# Shaping a helical minibinder against a NUDIX hydrolase

A proline set in a loop of charged residues was the landmark of this site on the target, a NUDIX hydrolase from Flavobacteriaceae. A 93-residue minibinder faced it with its second and third helices.

Target sequence: MREEISVTTDAVVFYKSNSGISVLLIKRKNQPFKDSWALPGGFLEPEETLKKACERELKEETGLKIKNWTQIGVYDKVDRDPRKRIISIAFACLLTQRPIAKAADDAKEVSWEILPIRQDFSLAFDHQQIIEDAMLKLNIKNEISHT

Starting binder: SEGMSREELLRLFRRLMERLFKEYLKELRKAEKEGSLKGLKKVKEKYQEGFFRLFRKMMKKFDSEELYEVFNEFMKRMSKEFRRFIELLRRRQ

The two are predicted to dock like this:
Amino acid sequence: MREEISVTTDAVVFYKSNSGISVLLIKRKNQPFKDSWALPGGFLEPEETLKKACERELKEETGLKIKNWTQIGVYDKVDRDPRKRIISIAFACLLTQRPIAKAADDAKEVSWEILPIRQDFSLAFDHQQIIEDAMLKLNIKNEISHT
Amino acid sequence: SEGMSREELLRLFRRLMERLFKEYLKELRKAEKEGSLKGLKKVKEKYQEGFFRLFRKMMKKFDSEELYEVFNEFMKRMSKEFRRFIELLRRRQ
């Protein structure tokens, strides 16, 4: 009998302000990584596309309605999720006006974190790598890039 | 053995995680001494996958909130140490 493989999406929402670029994170309500910060996201449902799942989960967890996305990549390492075999597809966008995000559903809290992510800020799963890949794909440079 | 209590399984899990964590720290130090940010990232990735694999094996034996609590403790410790070695590397450069 073949083991089930699930698909999720993760949303990397950047916001550019005068003080720099921030990324939207949610605080997880449930195990694994309960109380850790993570990207908004969740499981693909049978009758939706990946992009629609990303939009739905973002809205459910944060209230944000965002339609314009860049697909960043596929994250398929065998052991990237401690629950089971999960493949994730990440999408990103860059906003120039900060929308009001409100924690809802499976999220305890939301936060806009200035890049680069502080060393004492613990991210769930492989989400640090997803953010870094998204920065590269969207040509977002950190403060070290011009040395 | 099949007769291990919940408490004995939890202690075994913590011991296995602690052993793996010590190996992780050793490899982080080696990569930091070599001056390799790429090396530090590879060590973190390798050991995170190892922690996940150990956790999945233990969850098949017994599924409990206490296993998640121990697991999350070690994930936070792993992330904290990674950031400490990033800072040490940055100070050398």

All structures and changes in binding described here were predicted by computer, and none was measured in the lab.

That proline, target P82, lay in a loop running from K77 to R85, which the binder met mainly with helix 2. Helix 3 reached a second target loop at Q31, P32 and F33, and a third around Q119. Each trial mutated the best design so far, and only predicted improvements were carried forward.

## The borders of the site

The first trial was Y68→F + N72→D + E87→R in helix 3, and the computed call was no real difference. Binder F68 stayed against target Q31 but left P32, while binder D72 kept a hydrogen bond to Q31 and lost hold of target F33. Position 87 had little contact in either form. The binder also shifted, suggesting that this edge tolerated some rearrangement.

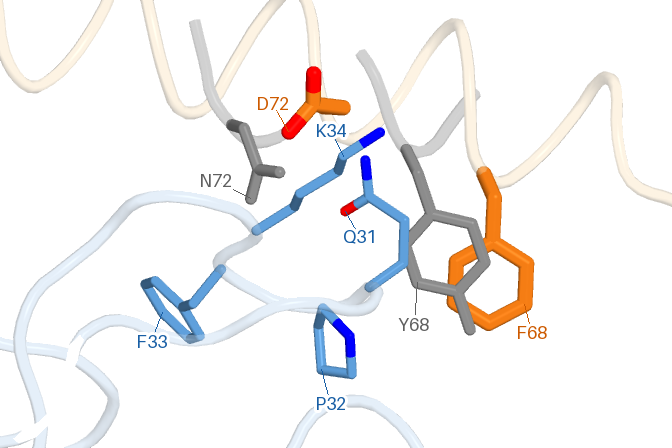
Binder N72→D and Y68→F, with old side chains in gray, new ones in orange, and target Q31, P32, F33 and K34 in blue. Here and below, any dashes link polar atoms that lie close in one sampled model; the text follows the consensus of the predictions, so the two can differ.

Versus the best design so far, the R53→H variant was predicted to bind about equally well. This helix 2 arginine had formed a salt bridge with target D79. Histidine lay against the same aspartate and hydrogen-bonded to it, which may have been a fair substitute.

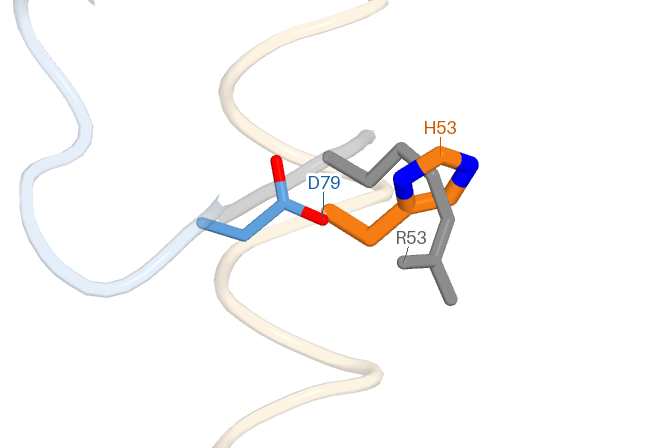
Binder R53→H beside target D79.

It seemed from the prediction that Q48→E, in helix 2, was unfavorable to binding. The glutamine had hydrogen-bonded to the backbone of target F125. Glutamate adds a charge and lacks the amide's hydrogen bond donor, a plausible cause, but the variant could not be placed reliably enough to read its contacts.

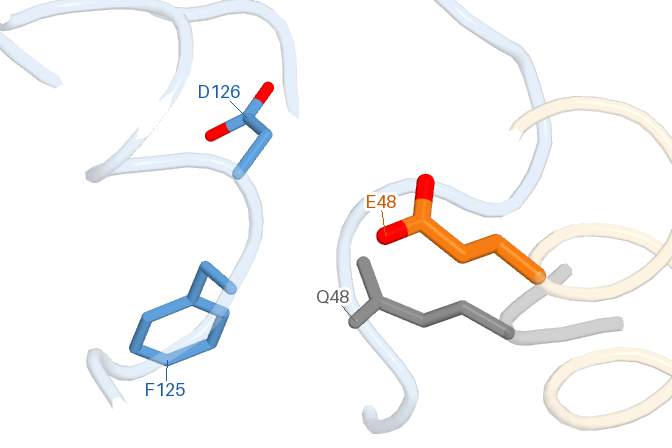
Binder Q48→E with target F125 and D126.

The modelled binding verdict on S79→Q, in helix 3, was steady. Serine had only grazed target S122, whereas the longer glutamine reached the backbone of target Q119 with a hydrogen bond. Such a bond may earn little when it merely replaces one to water.

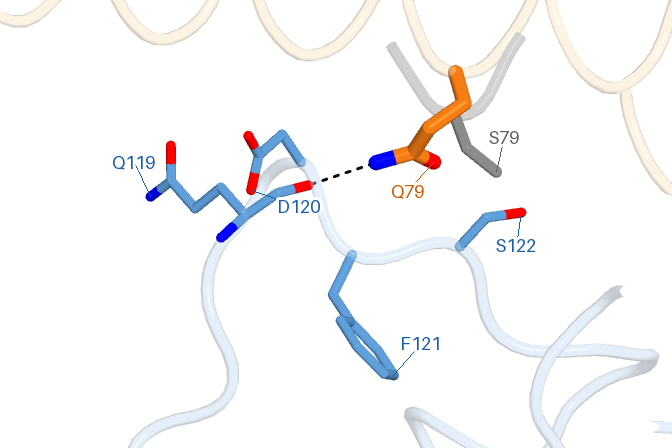
Binder S79→Q near target Q119, D120, F121 and S122.

Following E45→D, the binder was expected to hold the target about as strongly as before. The shorter acid on helix 2 lost the salt bridge to target K77, and binder N72 and M75 came away from target F33. These contacts were apparently dispensable here, and the starting design remained the best so far.

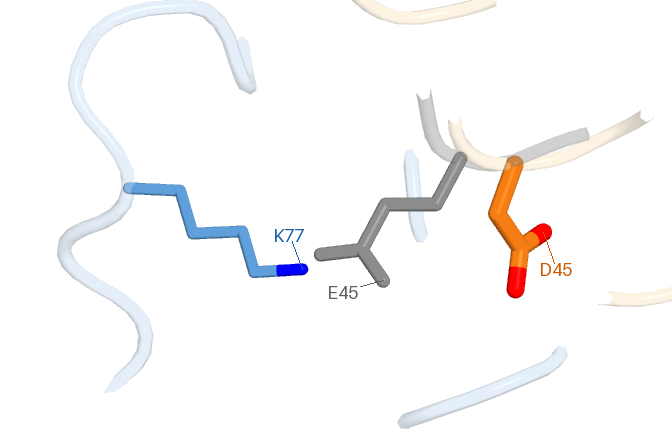
Binder E45→D and target K77.

## Helix 2 along the proline loop

The interaction made by the F52→N variant gained greatly in predicted strength. Phenylalanine had rested across target F33 and the stretch from D79 to P82. Asparagine stayed against target D81 and P82 and hydrogen-bonded to the backbone of D79 and R80. An exposed loop backbone offers polar groups that a phenyl ring cannot satisfy, which probably favored the amide in this setting. The mutation was kept.

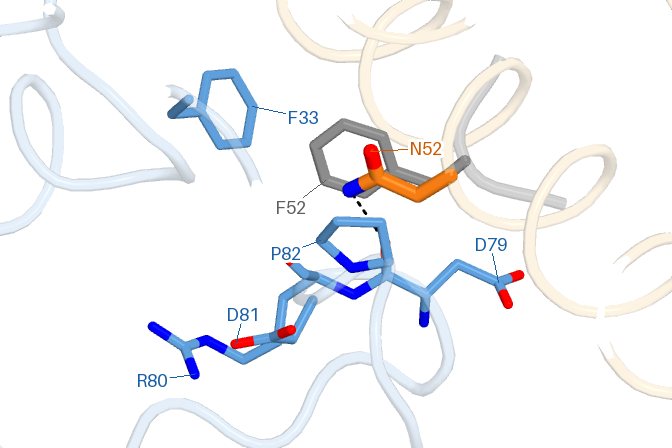
Binder F52→N with target F33 and D79 through P82.

For R56→M, the computed call was far worse. Arginine had paired with target D79, hydrogen-bonded to the backbone of V78 and lain along P82 and K84. Methionine offers a long side chain without the charge or the hydrogen bond donors, a likely reason for the loss, although no dependable bound structure emerged.

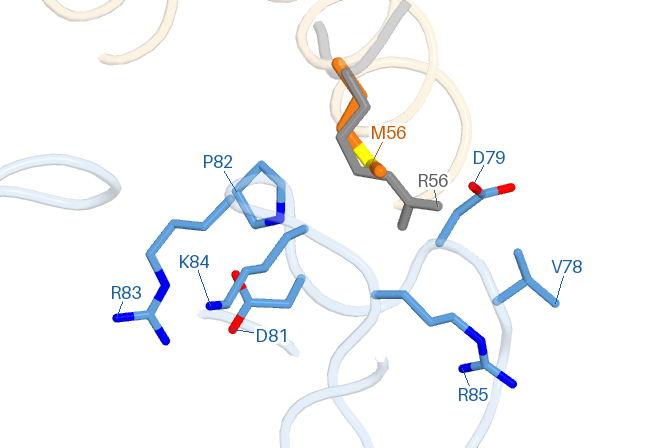
Binder R56→M beside the target loop, including V78, D79, P82 and K84.

Compared with the best design so far, K44→V + E45→K + E65→D was predicted to give a weaker binder. Positions 44 and 65 lost only glancing contacts. At position 45, a salt bridge to target K77 gave way to a positive charge close to that lysine. Since losing the bridge had been tolerated earlier, repulsion was a reasonable suspect, though the trial did not isolate it.

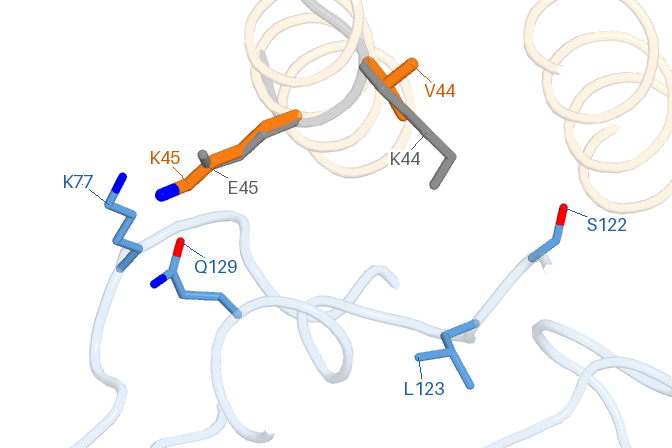
Binder E45→K and K44→V with target K77, S122, L123 and Q129.

In the model, K41→R + N52→P + S79→A appeared unfavorable to binding. Proline, which cannot donate a hydrogen bond, touched target D79 but lost the asparagine's bonds to the loop backbone. Binder K41 had by now been paired with target E132, and binder S79 bonded to target S122, and both links disappeared too. The binder moved as well, so the blame could not be assigned.

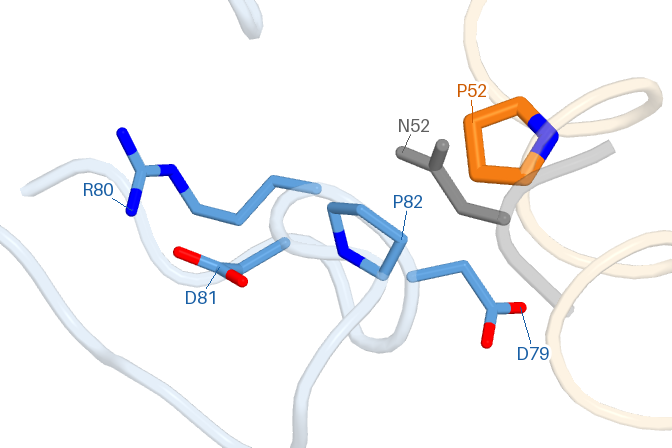
Binder N52→P against target D79 through P82.

The verdict on R56→S was that predicted binding worsened. Serine just brushed target P82 and made none of the arginine's links to V78, D79 or K84. Polarity alone seemed insufficient without reach and positive charge.

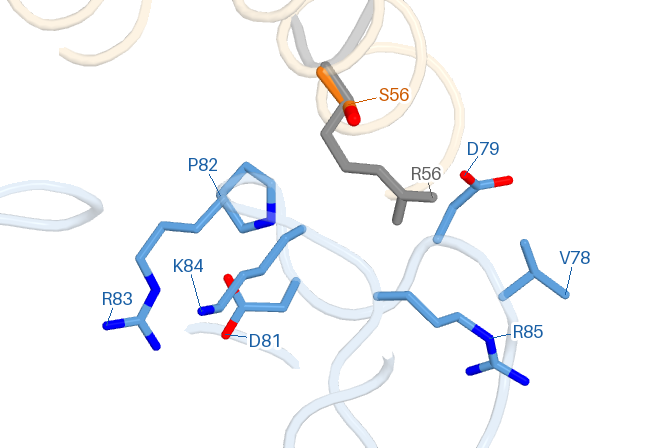
Binder R56→S facing target V78, D79, P82, K84 and their neighbors.

## Helix 3 and the flanking loops

After F55→Y + R83→Y + I86→F, the binder was predicted to bind far more weakly. Binder Y55 still met target P82, and binder Y83 still met target D120, while position 86 switched from D120 to target Q119. Binder F71 also left target P32. These modest changes did not explain so large a loss.

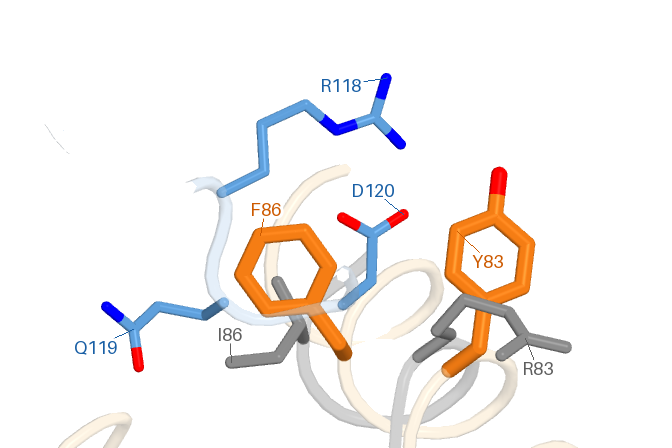
Binder I86→F and R83→Y with target R118, Q119 and D120.

With K41→R + M59→K + F71→L, the modelled interaction became much stronger than that of the best design so far. Binder R41 preserved the salt bridge to target E132. Binder K59 hydrogen-bonded to the backbone of target R83, where methionine had made no lasting contact. The smaller L71 stayed on target P82 but released P32 and F33, and binder Q48 regained its bond to the target F125 backbone. No single mutation could be credited, and all three were carried forward.

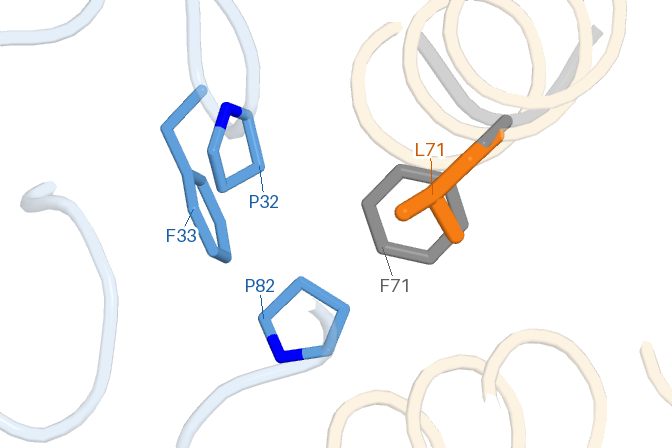
Binder F71→L among target P32, F33 and P82.

## The middle of helix 2

The computed call on Q48→I was worse. Glutamine had been touching target F33 while bonding to the backbone of F125, and isoleucine only skimmed both. Along with the glutamate result, this suggested that the position needed a hydrogen bond donor despite its aromatic neighbors.

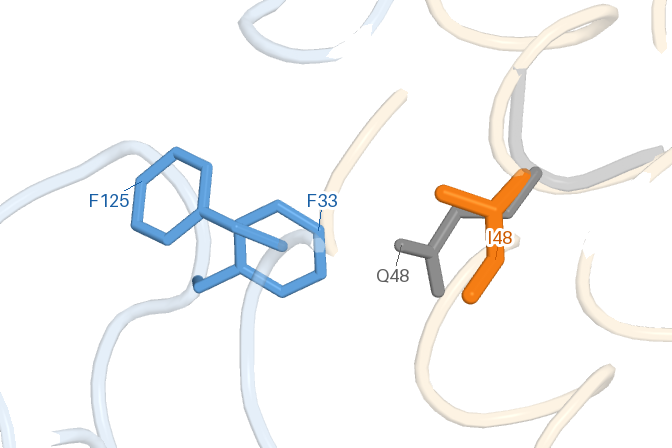
Binder Q48→I with target F33 and F125.

Against the best design so far, the R56→V variant was predicted to be much the weaker binder. The arginine's network now included a salt bridge to target E3 as well as D79, and valine retained only a faint contact with target P82. As with methionine and serine, an uncharged side chain seemed unable to do the same work.

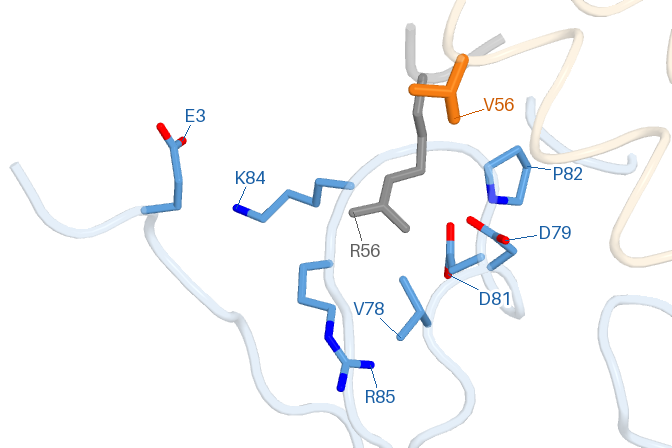
Binder R56→V with target E3 and loop residues including V78, D79 and P82.

It seemed that R41→K + N52→F + F55→N was inconsequential for predicted binding. Binder K41 lost target E132, and the restored F52 traded backbone hydrogen bonds for broad contact with the loop and target F33. Meanwhile, binder N55 bonded to the backbone of target P82. Given the earlier benefit of N52, the change at 55 may have offset its removal, though that was not tested separately.

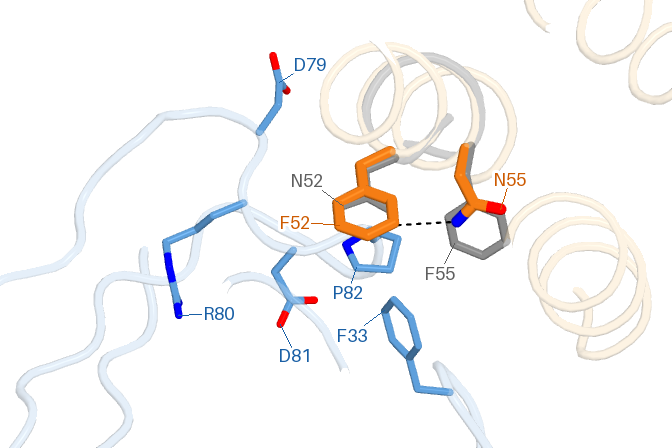
Binder N52→F and F55→N beside target F33 and D79 through P82.

For F55→V, the verdict was improved binding in the model. Valine sat against target P82 just as phenylalanine had. Around it, binder Y68 reached P82, binder E65 met target Q31, and binder K59 exchanged its hydrogen bond to target R83 for close packing. Removing the ring may have let these neighbors settle in, and the mutation was kept.

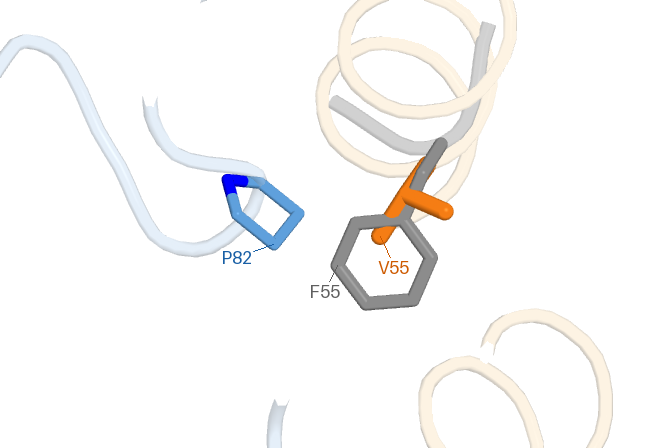
Binder F55→V next to target P82.

## The loop around target S122

Following S79→Q, now in this altered background, binding was expected to stay about as strong as before. Serine had hydrogen-bonded to target S122, while glutamine leaned on S122 and bonded to the backbone of target D120. Binder R56 also lost its bridge to target E3. The exchange appeared roughly even, and serine stayed.

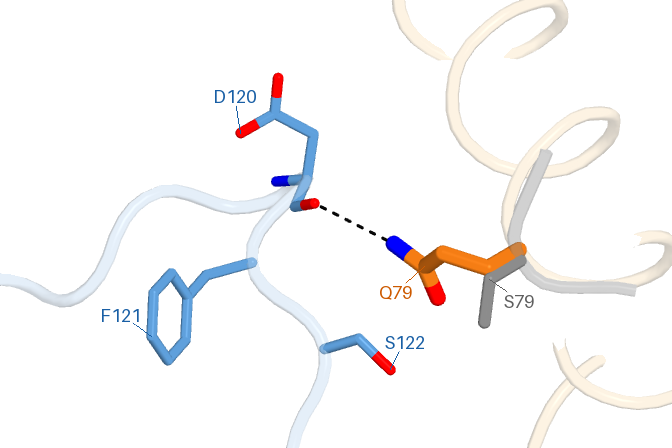
Binder S79→Q with target D120, F121 and S122.

## The whole interface

The best design overall carried K41→R + F52→N + F55→V + M59→K + F71→L. Its complex was modelled with confidence, and it was predicted to bind far better than the starting design.

Final binder: SEGMSREELLRLFRRLMERLFKEYLKELRKAEKEGSLKGLRKVKEKYQEGFNRLVRKMKKKFDSEELYEVLNEFMKRMSKEFRRFIELLRRRQ

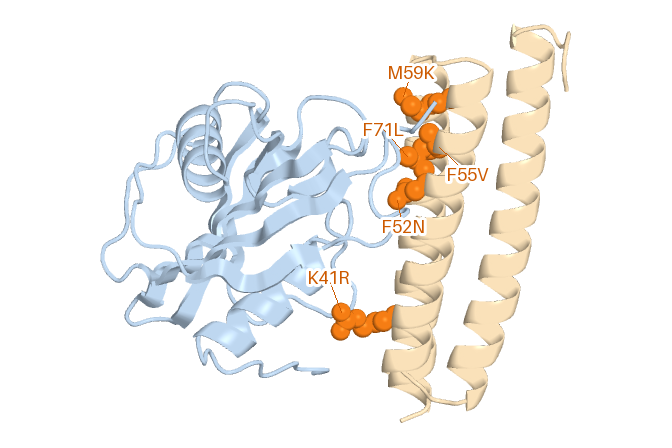
The final complex, with the target in pale blue, the binder in pale orange, and side chains that differ from the start as orange spheres.

The predictions favored a binder whose helix 2 gripped the target's P82 loop with well-placed polar groups. The clearest requirement was arginine at 56, which paired with target D79 and bonded to the loop backbone. Glutamine was preferred at 48, reaching the target F125 backbone. Asparagine at 52 suited the backbone of target D79 and R80, although phenylalanine was tolerated in one combination. Against target P82, a compact valine at 55 did better than phenylalanine, while binder R41, K59 and L71 were supported only as a set.

Binder positions 53 and 79 tolerated the polar replacements tried, and 45 accepted a shorter acid. The predictions argued against uncharged residues at 56 and against an acid or a branched hydrophobe at 48. Less certainly, because the mutations came in groups, they also disfavored a positive charge beside target K77, proline at 52, and the combination of tyrosines at 55 and 83 with phenylalanine at 86.